The target was a DUF1367 family protein from Caudoviricetes, the tailed phages, possibly a single domain of it. The site was a largely helical surface with exposed hydrophobic and basic side chains, flanked by loops.

Target sequence: MKILVVKTLNGLKPAYDSDKEIFNKMPLNETFEIEYIKKRNVKFHRKFFSLLKLAYENQSDYRVLEDMRRDLLIVSGNYDEQVCKITGEVYKKAHSINFSNMDDLQFNEVYTSVKNVICKWLGIDNETLDEEINQYF

The starting design was an 84-residue minibinder that met this surface with its second and third helices.

Starting sequence: SEKFEELLKQMISILEKAKNSGEFSMEDRFEFADLAADLYDLNEPISEELISKLLDKIINGELTEEDMDFYVNIFKKLLEKEQQ

Structure prediction before any mutation:
């Protein structure tokens, strides 16, 4: 049985109400052996793919998914500045996706920033988009 | 379990299709991520780090033929172990 926890200054706390429910059932004053594992929530990828799929299906500007993903990442602020070694010009290079090393906060920042760009770009209501995506959760 | 076997078979099939065709479509990448999320919910003994790193490569469009062979081999070994 696994629960999500957050390390605080006062010790490990359950992360969500469902984790708290399980945590409260654990016996007091008993020694447990535990293993901590950094959360690698593979559902991040499903959620982000759902967002990209929705955007891709509702536009006609891009014919290659990777071009759309790159532009969305750049416009949302998920890029590094690089210098072209041939011309000396500064250009923006979209981040590579690294969800395997992100916690919930880091993922949500990327997800939300890209979602906001999509909503502005395609004129999609945020609530409507959330309803479409949440069916994959 | 039977569901675990089913998911592994489908994930193998998607990767083999991508390798054989030379193209990993958005639809197939999404289906793979969906299957991986279902696999995660089964709480079976599979490395979450391994799956998450595979998914990073898939979403970036960076999965090589060698990567596909590597992960298919791992999934096939897990399938064989489950069937024993």
């Amino acid at each position: 049985m696994k629960i999500l926890v957050v390390k605080t200054l006062n010790g490990l706390k359950p992360a969500y109400d469902s984790d708290k429910e399980i945590f409260n059932k654990m016996p007091l004053n008993e020694t447990f052996e535990i293993e901590y594992i950094k959360k690698r929530n593979v559902k991040f990828h499903r959620k982000f793919f759902s967002l990209l799929k929705l955007a891709y299906e509702n536009q006609s500007d891009y014919r290659v998914l990777e071009d759309m993903r790159r532009d969305l990442l750049i416009v949302s602020g998920n890029y590094d500045e690089q210098v072209c070694k041939i011309t000396g010009e500064v250009y923006k290079k979209a981040h590579s996706i690294n969800f395997s090393n992100m916690d919930d906060l880091q993922f949500n920042e990327v997800y939300t920033s890209v979602k906001n760009v999509i909503c502005k770009w395609l004129g999609i209501d945020n609530e409507t988009l959330d309803e479409e995506i949440n069916q994959y959760f | 379990s039977e569901k675990f076997e089913e998911l592994l078979k489908q994930m193998i099939s998607i990767l083999e299709k991508a390798k054989n065709s030379g193209e990993f479509s958005m639809e197939d990448r999404f289906e793979f991520a969906d299957l991986a999320a279902d696999l995660y919910d089964l709480n079976e003994p599979i490395s979450e780090e391994l799956i998450s790193k595979l998914l990073d490569k898939i979403i970036n469009g960076e999965l090589t033929e060698e990567d596909m062979d590597f992960y298919v081999n791992i999934f096939k070994k897990l399938l064989e172990k489950e069937q024993q």

Every structure and outcome here was computed, and none was measured in a laboratory. Each variant carried two binder mutations and was compared with the incumbent, the best design up to that point.

A37I and D41E changed second-helix residues that lay against target R46 and paired with target K43, respectively. The variant was predicted to lose affinity. I37 added contact with target V42, but E41 only grazed K43 and binder I51 left V42, perhaps displaced by the bulkier isoleucine.

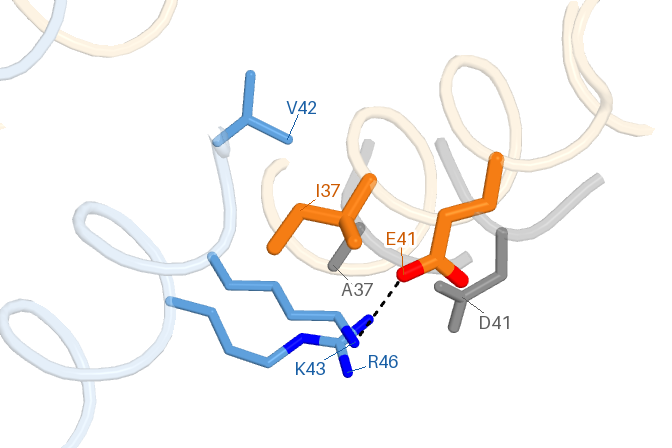
A37I and D41E near target V42, K43 and R46, with old side chains gray, new ones orange and target residues blue. Here and below, any dashes link polar atoms that lie close in one sampled model; the description keeps to bonds found in a majority of the models.

Y40A removed a ring resting on target V42, while I59L altered a third-helix residue nestled among target F48, F49, L52 and I97. Modelled binding was stronger, and this variant became the incumbent. A40 hardly reached V42, whereas L59 gave up L52 for target H45 and F99. Leucine may have fitted this hydrophobic pocket better, though either mutation could have been responsible.

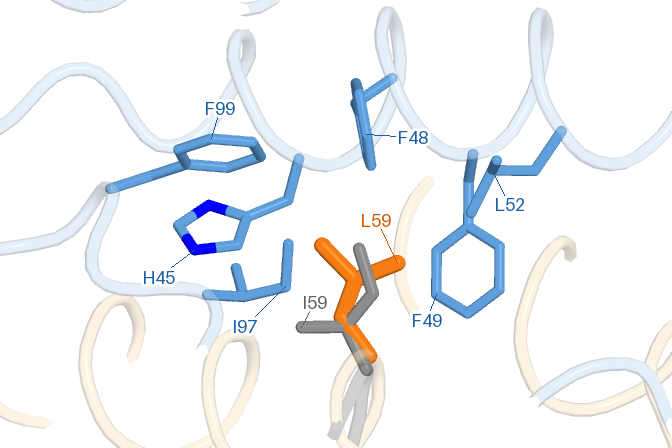
I59L among target H45, F48, F49, L52, I97 and F99.

E49L replaced a glutamate that brushed target R40. Its partner, D56Q, replaced an aspartate hydrogen-bonded to target H45 and S100 and to the backbone of F99 and S100. The predicted complex was far less stable. No reliable pose emerged, so there were no new contacts to interpret.

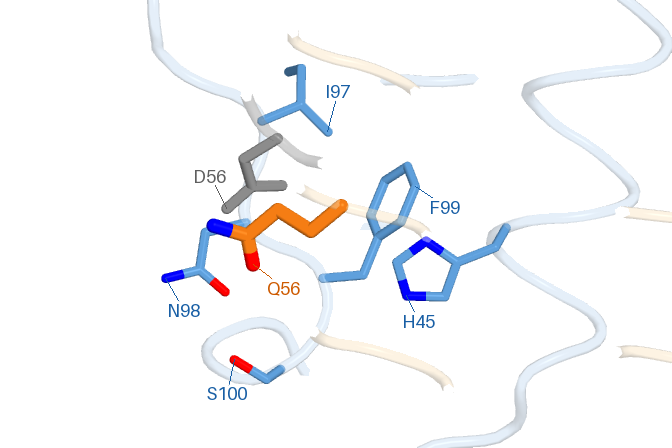
D56Q with target H45 and I97 through S100.

R29Y and N60L removed, respectively, a salt bridge to target E66 and a hydrogen bond to the backbone of target I97. The variant lost predicted affinity. Y29 lay against target F49 and L65, and L60 against target R69, but this packing apparently did not repay the lost polar interactions.

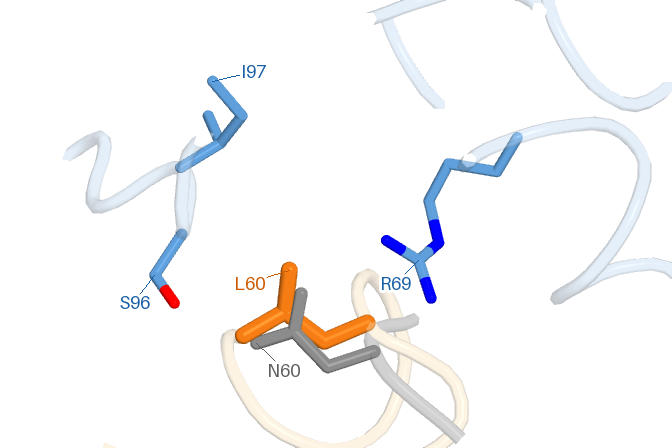
N60L near target R69, S96 and I97.

M26L changed a methionine touching target K53, Y56 and L65, and D56Q again altered the aspartate bonded to target H45, F99 and S100. Computed binding was much weaker. L26 kept the methionine's partners, while Q56 merely touched target N98 and binder N60 let go of the same loop. Losing the aspartate's hydrogen bonds was the likelier cause.

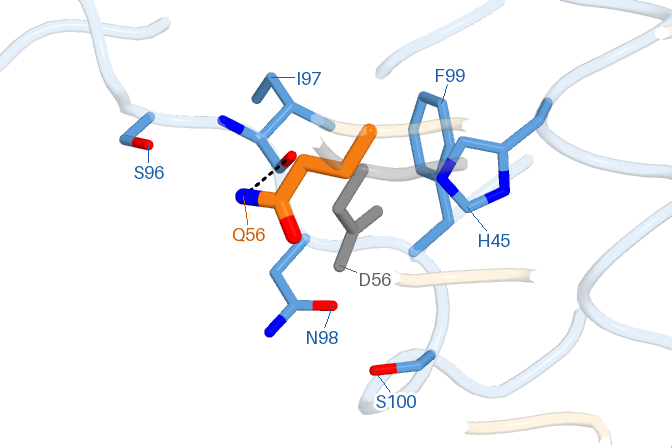
D56Q beside target H45 and S96 through S100.

D41V removed the charge paired with target K43, and D56E lengthened the hydrogen-bonding aspartate by one carbon. The modelled complex was much less stable and could not be placed with confidence. Charge alone may not have sufficed at position 56, although D41V clouded that inference.

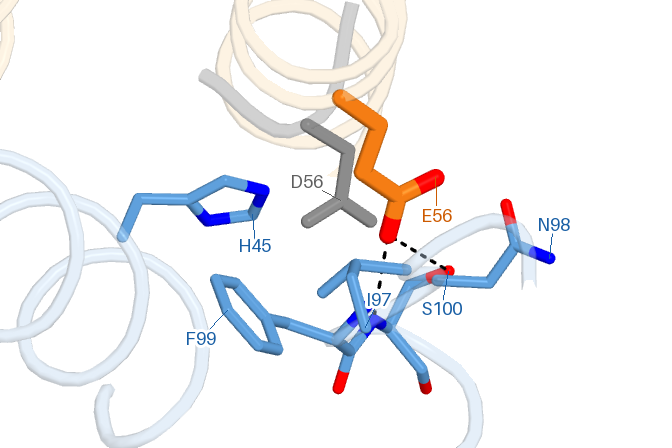
D56E with target H45 and I97 through S100.

F30Y added a hydroxyl to the ring lying on target F49, S50 and K53, and A36W enlarged a residue just short of target V42. Predicted affinity fell sharply. Y30 kept its neighbours and W36 reached V42, but binder A40 also moved onto V42, I51 left it and M26 left target Y56. Either larger side chain might have disturbed the fit.

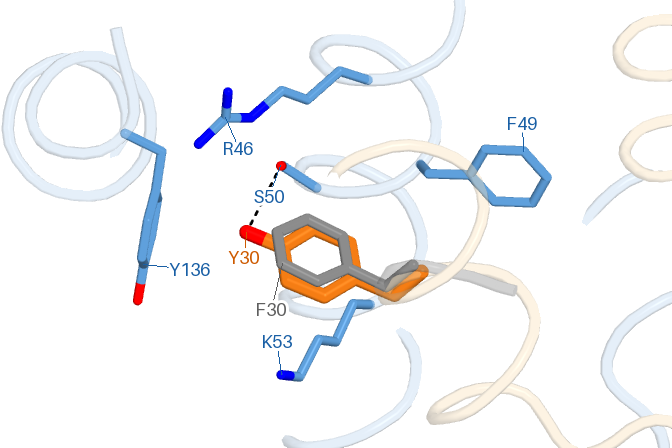
F30Y near target R46, F49, S50, K53 and Y136.

M26Q put a polar group where methionine met target K53, Y56 and L65, while L55I reshaped a leucine covering target V42 and H45. The variant was predicted to bind far less strongly. The binder shifted, leaving Q26 skimming target F49 and E66 and I55 without V42. Both changes plausibly spoiled hydrophobic packing.

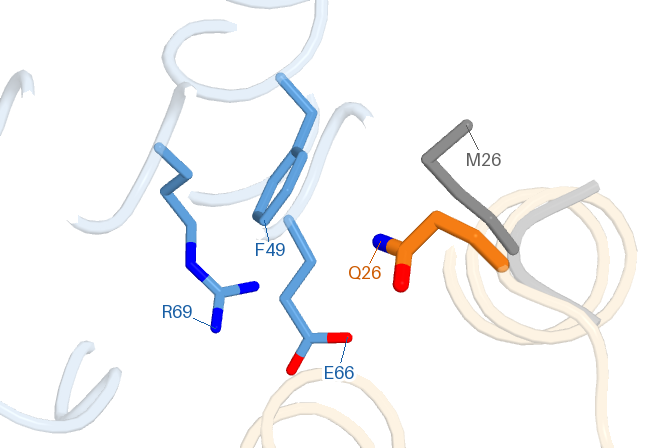
M26Q near target F49, E66 and R69, with the old binder laid onto the new pose.

M26A shortened that same methionine on target K53, Y56 and L65, and E44D changed a loop residue with no lasting target contact. The computed complex was more stable, and the variant became the incumbent. A26 still touched Y56 and L65, while binder F30 gained both of them and target L52. Binder E27 also left the like-charged target E57. Alanine probably made room for the ring, though E44D was not tested separately.

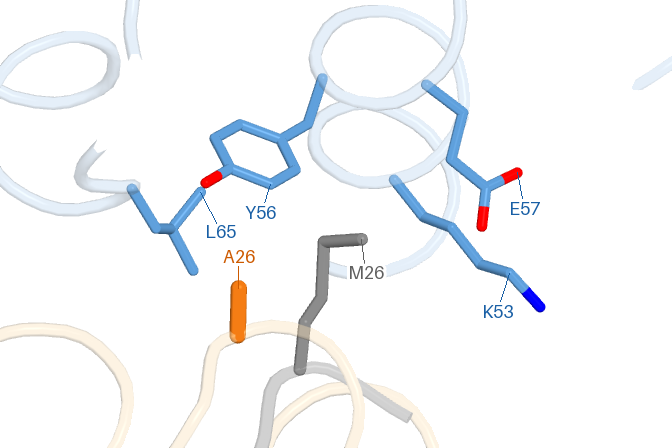
M26A near target K53, Y56, E57 and L65.

E48R reversed a charge beside target R40, and L55V shortened the leucine on target H45. The variant lost much of its predicted affinity. V55 kept H45 and added target F49, but R48 sat near the positive target K39, and salt bridges to target R40 and R46 disappeared. Repulsion from this basic stretch was a likely contributor.

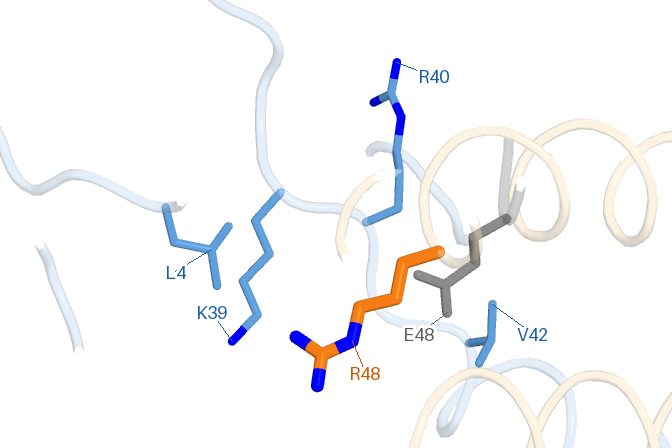
E48R near target L4, K39, R40 and V42.

F30Y was tried with N60D, with the ring now touching target F49, L52, K53, Y56 and L65 and the asparagine bonded to the target I97 backbone. Modelled binding was far weaker. D60 kept that bond and gained a salt bridge to target R69, but Y30 retained only F49 and K53. The hydroxyl was probably poorly accommodated in this hydrophobic patch.

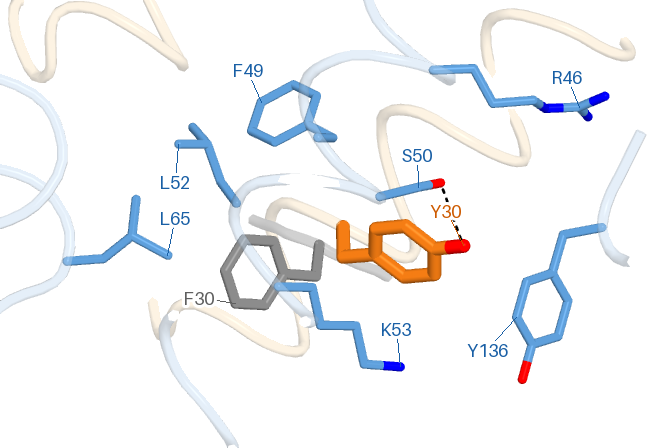
F30Y near target R46, F49, S50, L52, K53, L65 and Y136.

A36V enlarged the alanine skirting target V42, and D56T replaced the aspartate bonded to target H45, F99 and S100. The predicted complex was less stable. V36 made no steady contact and T56 only rested on target N98, again pointing to the missing hydrogen bonds.

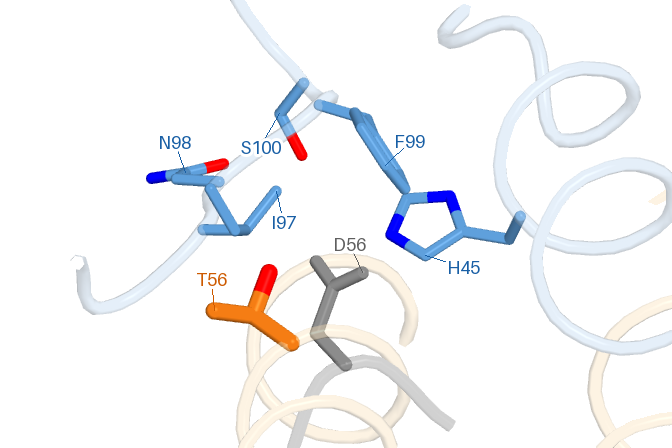
D56T beside target H45 and I97 through S100.

I51Y changed a residue at the fringe of target V42, and E62K a loop glutamate hydrogen-bonded to target S96. The variant lost computed affinity. Y51 packed no better, K62 lost the hydrogen bond, and binder E49 parted from target R40. The lost polar contacts may have accounted for the decline.

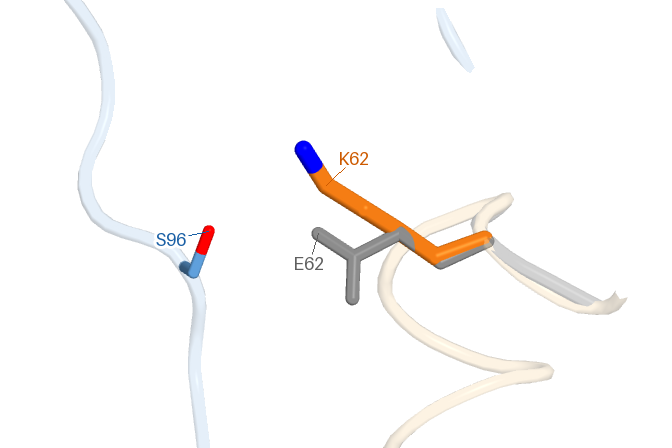
E62K beside target S96.

L59Y enlarged the leucine among target F48, F49, R69, I97 and F99, while N60L removed the amide bonded to the I97 backbone. Binding was predicted to be much weaker. Y59 added target L52, but L60 touched only target S96, and binder E62 lost its bond there. The loop's polar contacts seemed to matter more than extra bulk, though the ring may also have crowded the pocket.

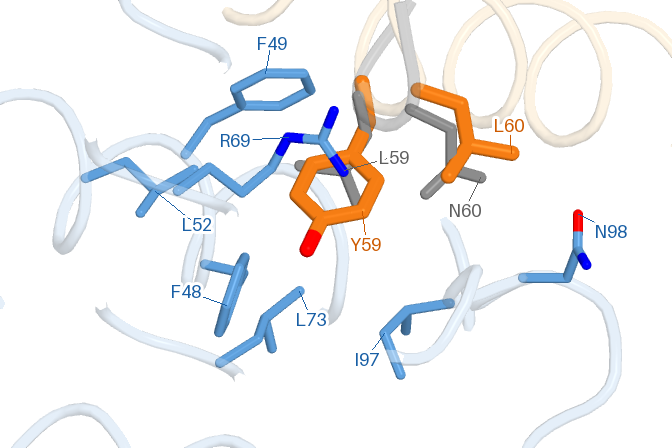
L59Y and N60L near target F48, F49, L52, R69, L73, I97 and N98.

F30P replaced the ring spanning target F49 to L65, and A37V enlarged the alanine against target R46. The modelled complex was far less stable. P30 reached only F49 and K53, V37 turned to target V42 and K43, and binder D38 and D41 lost their salt bridges to R46. Besides covering less surface, proline probably strained the helix.

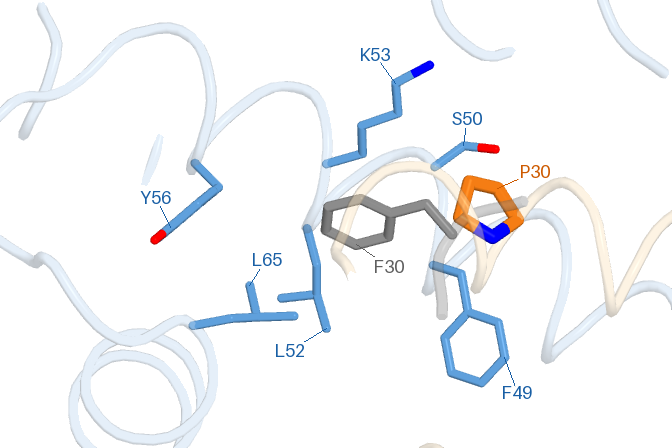
F30P near target F49, S50, L52, K53, Y56 and L65.

R29Q changed an arginine that now scarcely reached target L65 and E66, and D41E lengthened an aspartate paired with target R46. The variant gained predicted affinity and became the incumbent. Q29 settled on L65 and E41 kept the salt bridge, while binder E49 lost target R40. These contacts did not clearly explain the gain. D41E had earlier appeared in a losing variant, so its effect depended on context or was outweighed by a partner mutation.

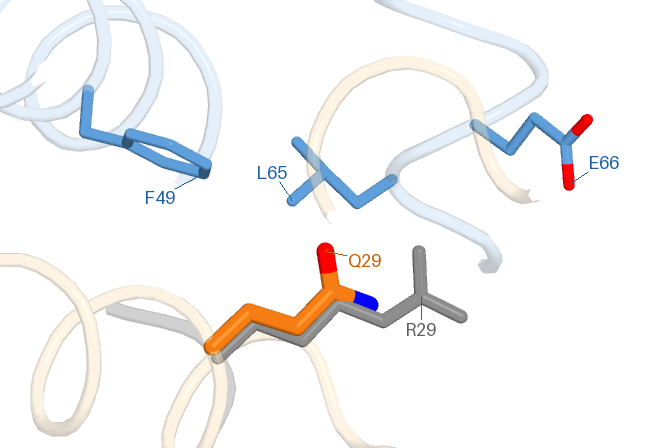
R29Q near target F49, L65 and E66.

F30V shrank the ring on the target's hydrophobic patch, and D38E lengthened an aspartate paired with target R46. Computed binding was much weaker. V30 lost target L52, Y56 and L65, E38 found no steady partner, and binder E41 also released R46. Both the packing and the charge pairing appeared to suffer.

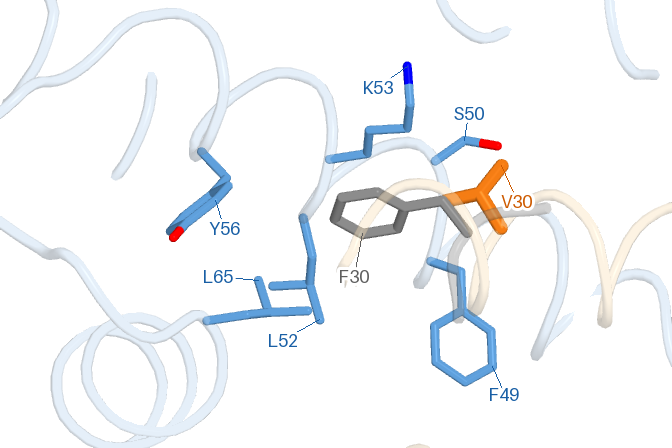
F30V near target F49, S50, L52, K53, Y56 and L65.

D34E lengthened another aspartate paired with target R46, and I58L changed a residue barely reaching target F49. The predicted complex was about equally stable, so the incumbent stayed. E34 kept the salt bridge and L58 met F49, while binder I51 left target V42. Both positions seemed to tolerate conservative changes.

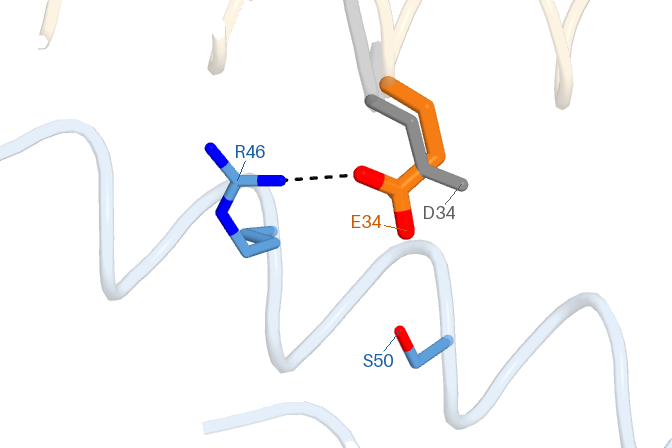
D34E near target R46 and S50.

The best design carried M26A, R29Q, Y40A, D41E, E44D and I59L. It was predicted to bind far better than the start, with a confidently modelled interface.

Final sequence: SEKFEELLKQMISILEKAKNSGEFSAEDQFEFADLAADLAELNDPISEELISKLLDKILNGELTEEDMDFYVNIFKKLLEKEQQ

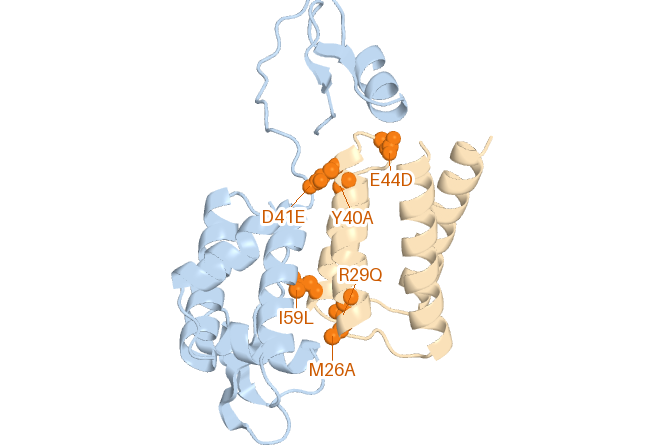
The final complex, with the target pale blue, the binder pale orange and side chains that differ from the start as orange spheres.

Although mutations were only tested in pairs, the predictions favored phenylalanine at binder position 30, against target F49, L52, Y56 and L65, with a small neighbour at 26. They favored leucine at 59, among target F48, F49, I97 and F99, and at 55, over target V42 and H45. At the target loop from S96 to S100, they preferred binder D56, N60 and E62 as hydrogen-bond partners. Target R46 was best served by acidic residues at 34, 38 and 41, with alanine at 37. The changes to avoid were replacing F30 or D56, even conservatively, putting leucine at 60, and bringing positive charge near target K39 and R40.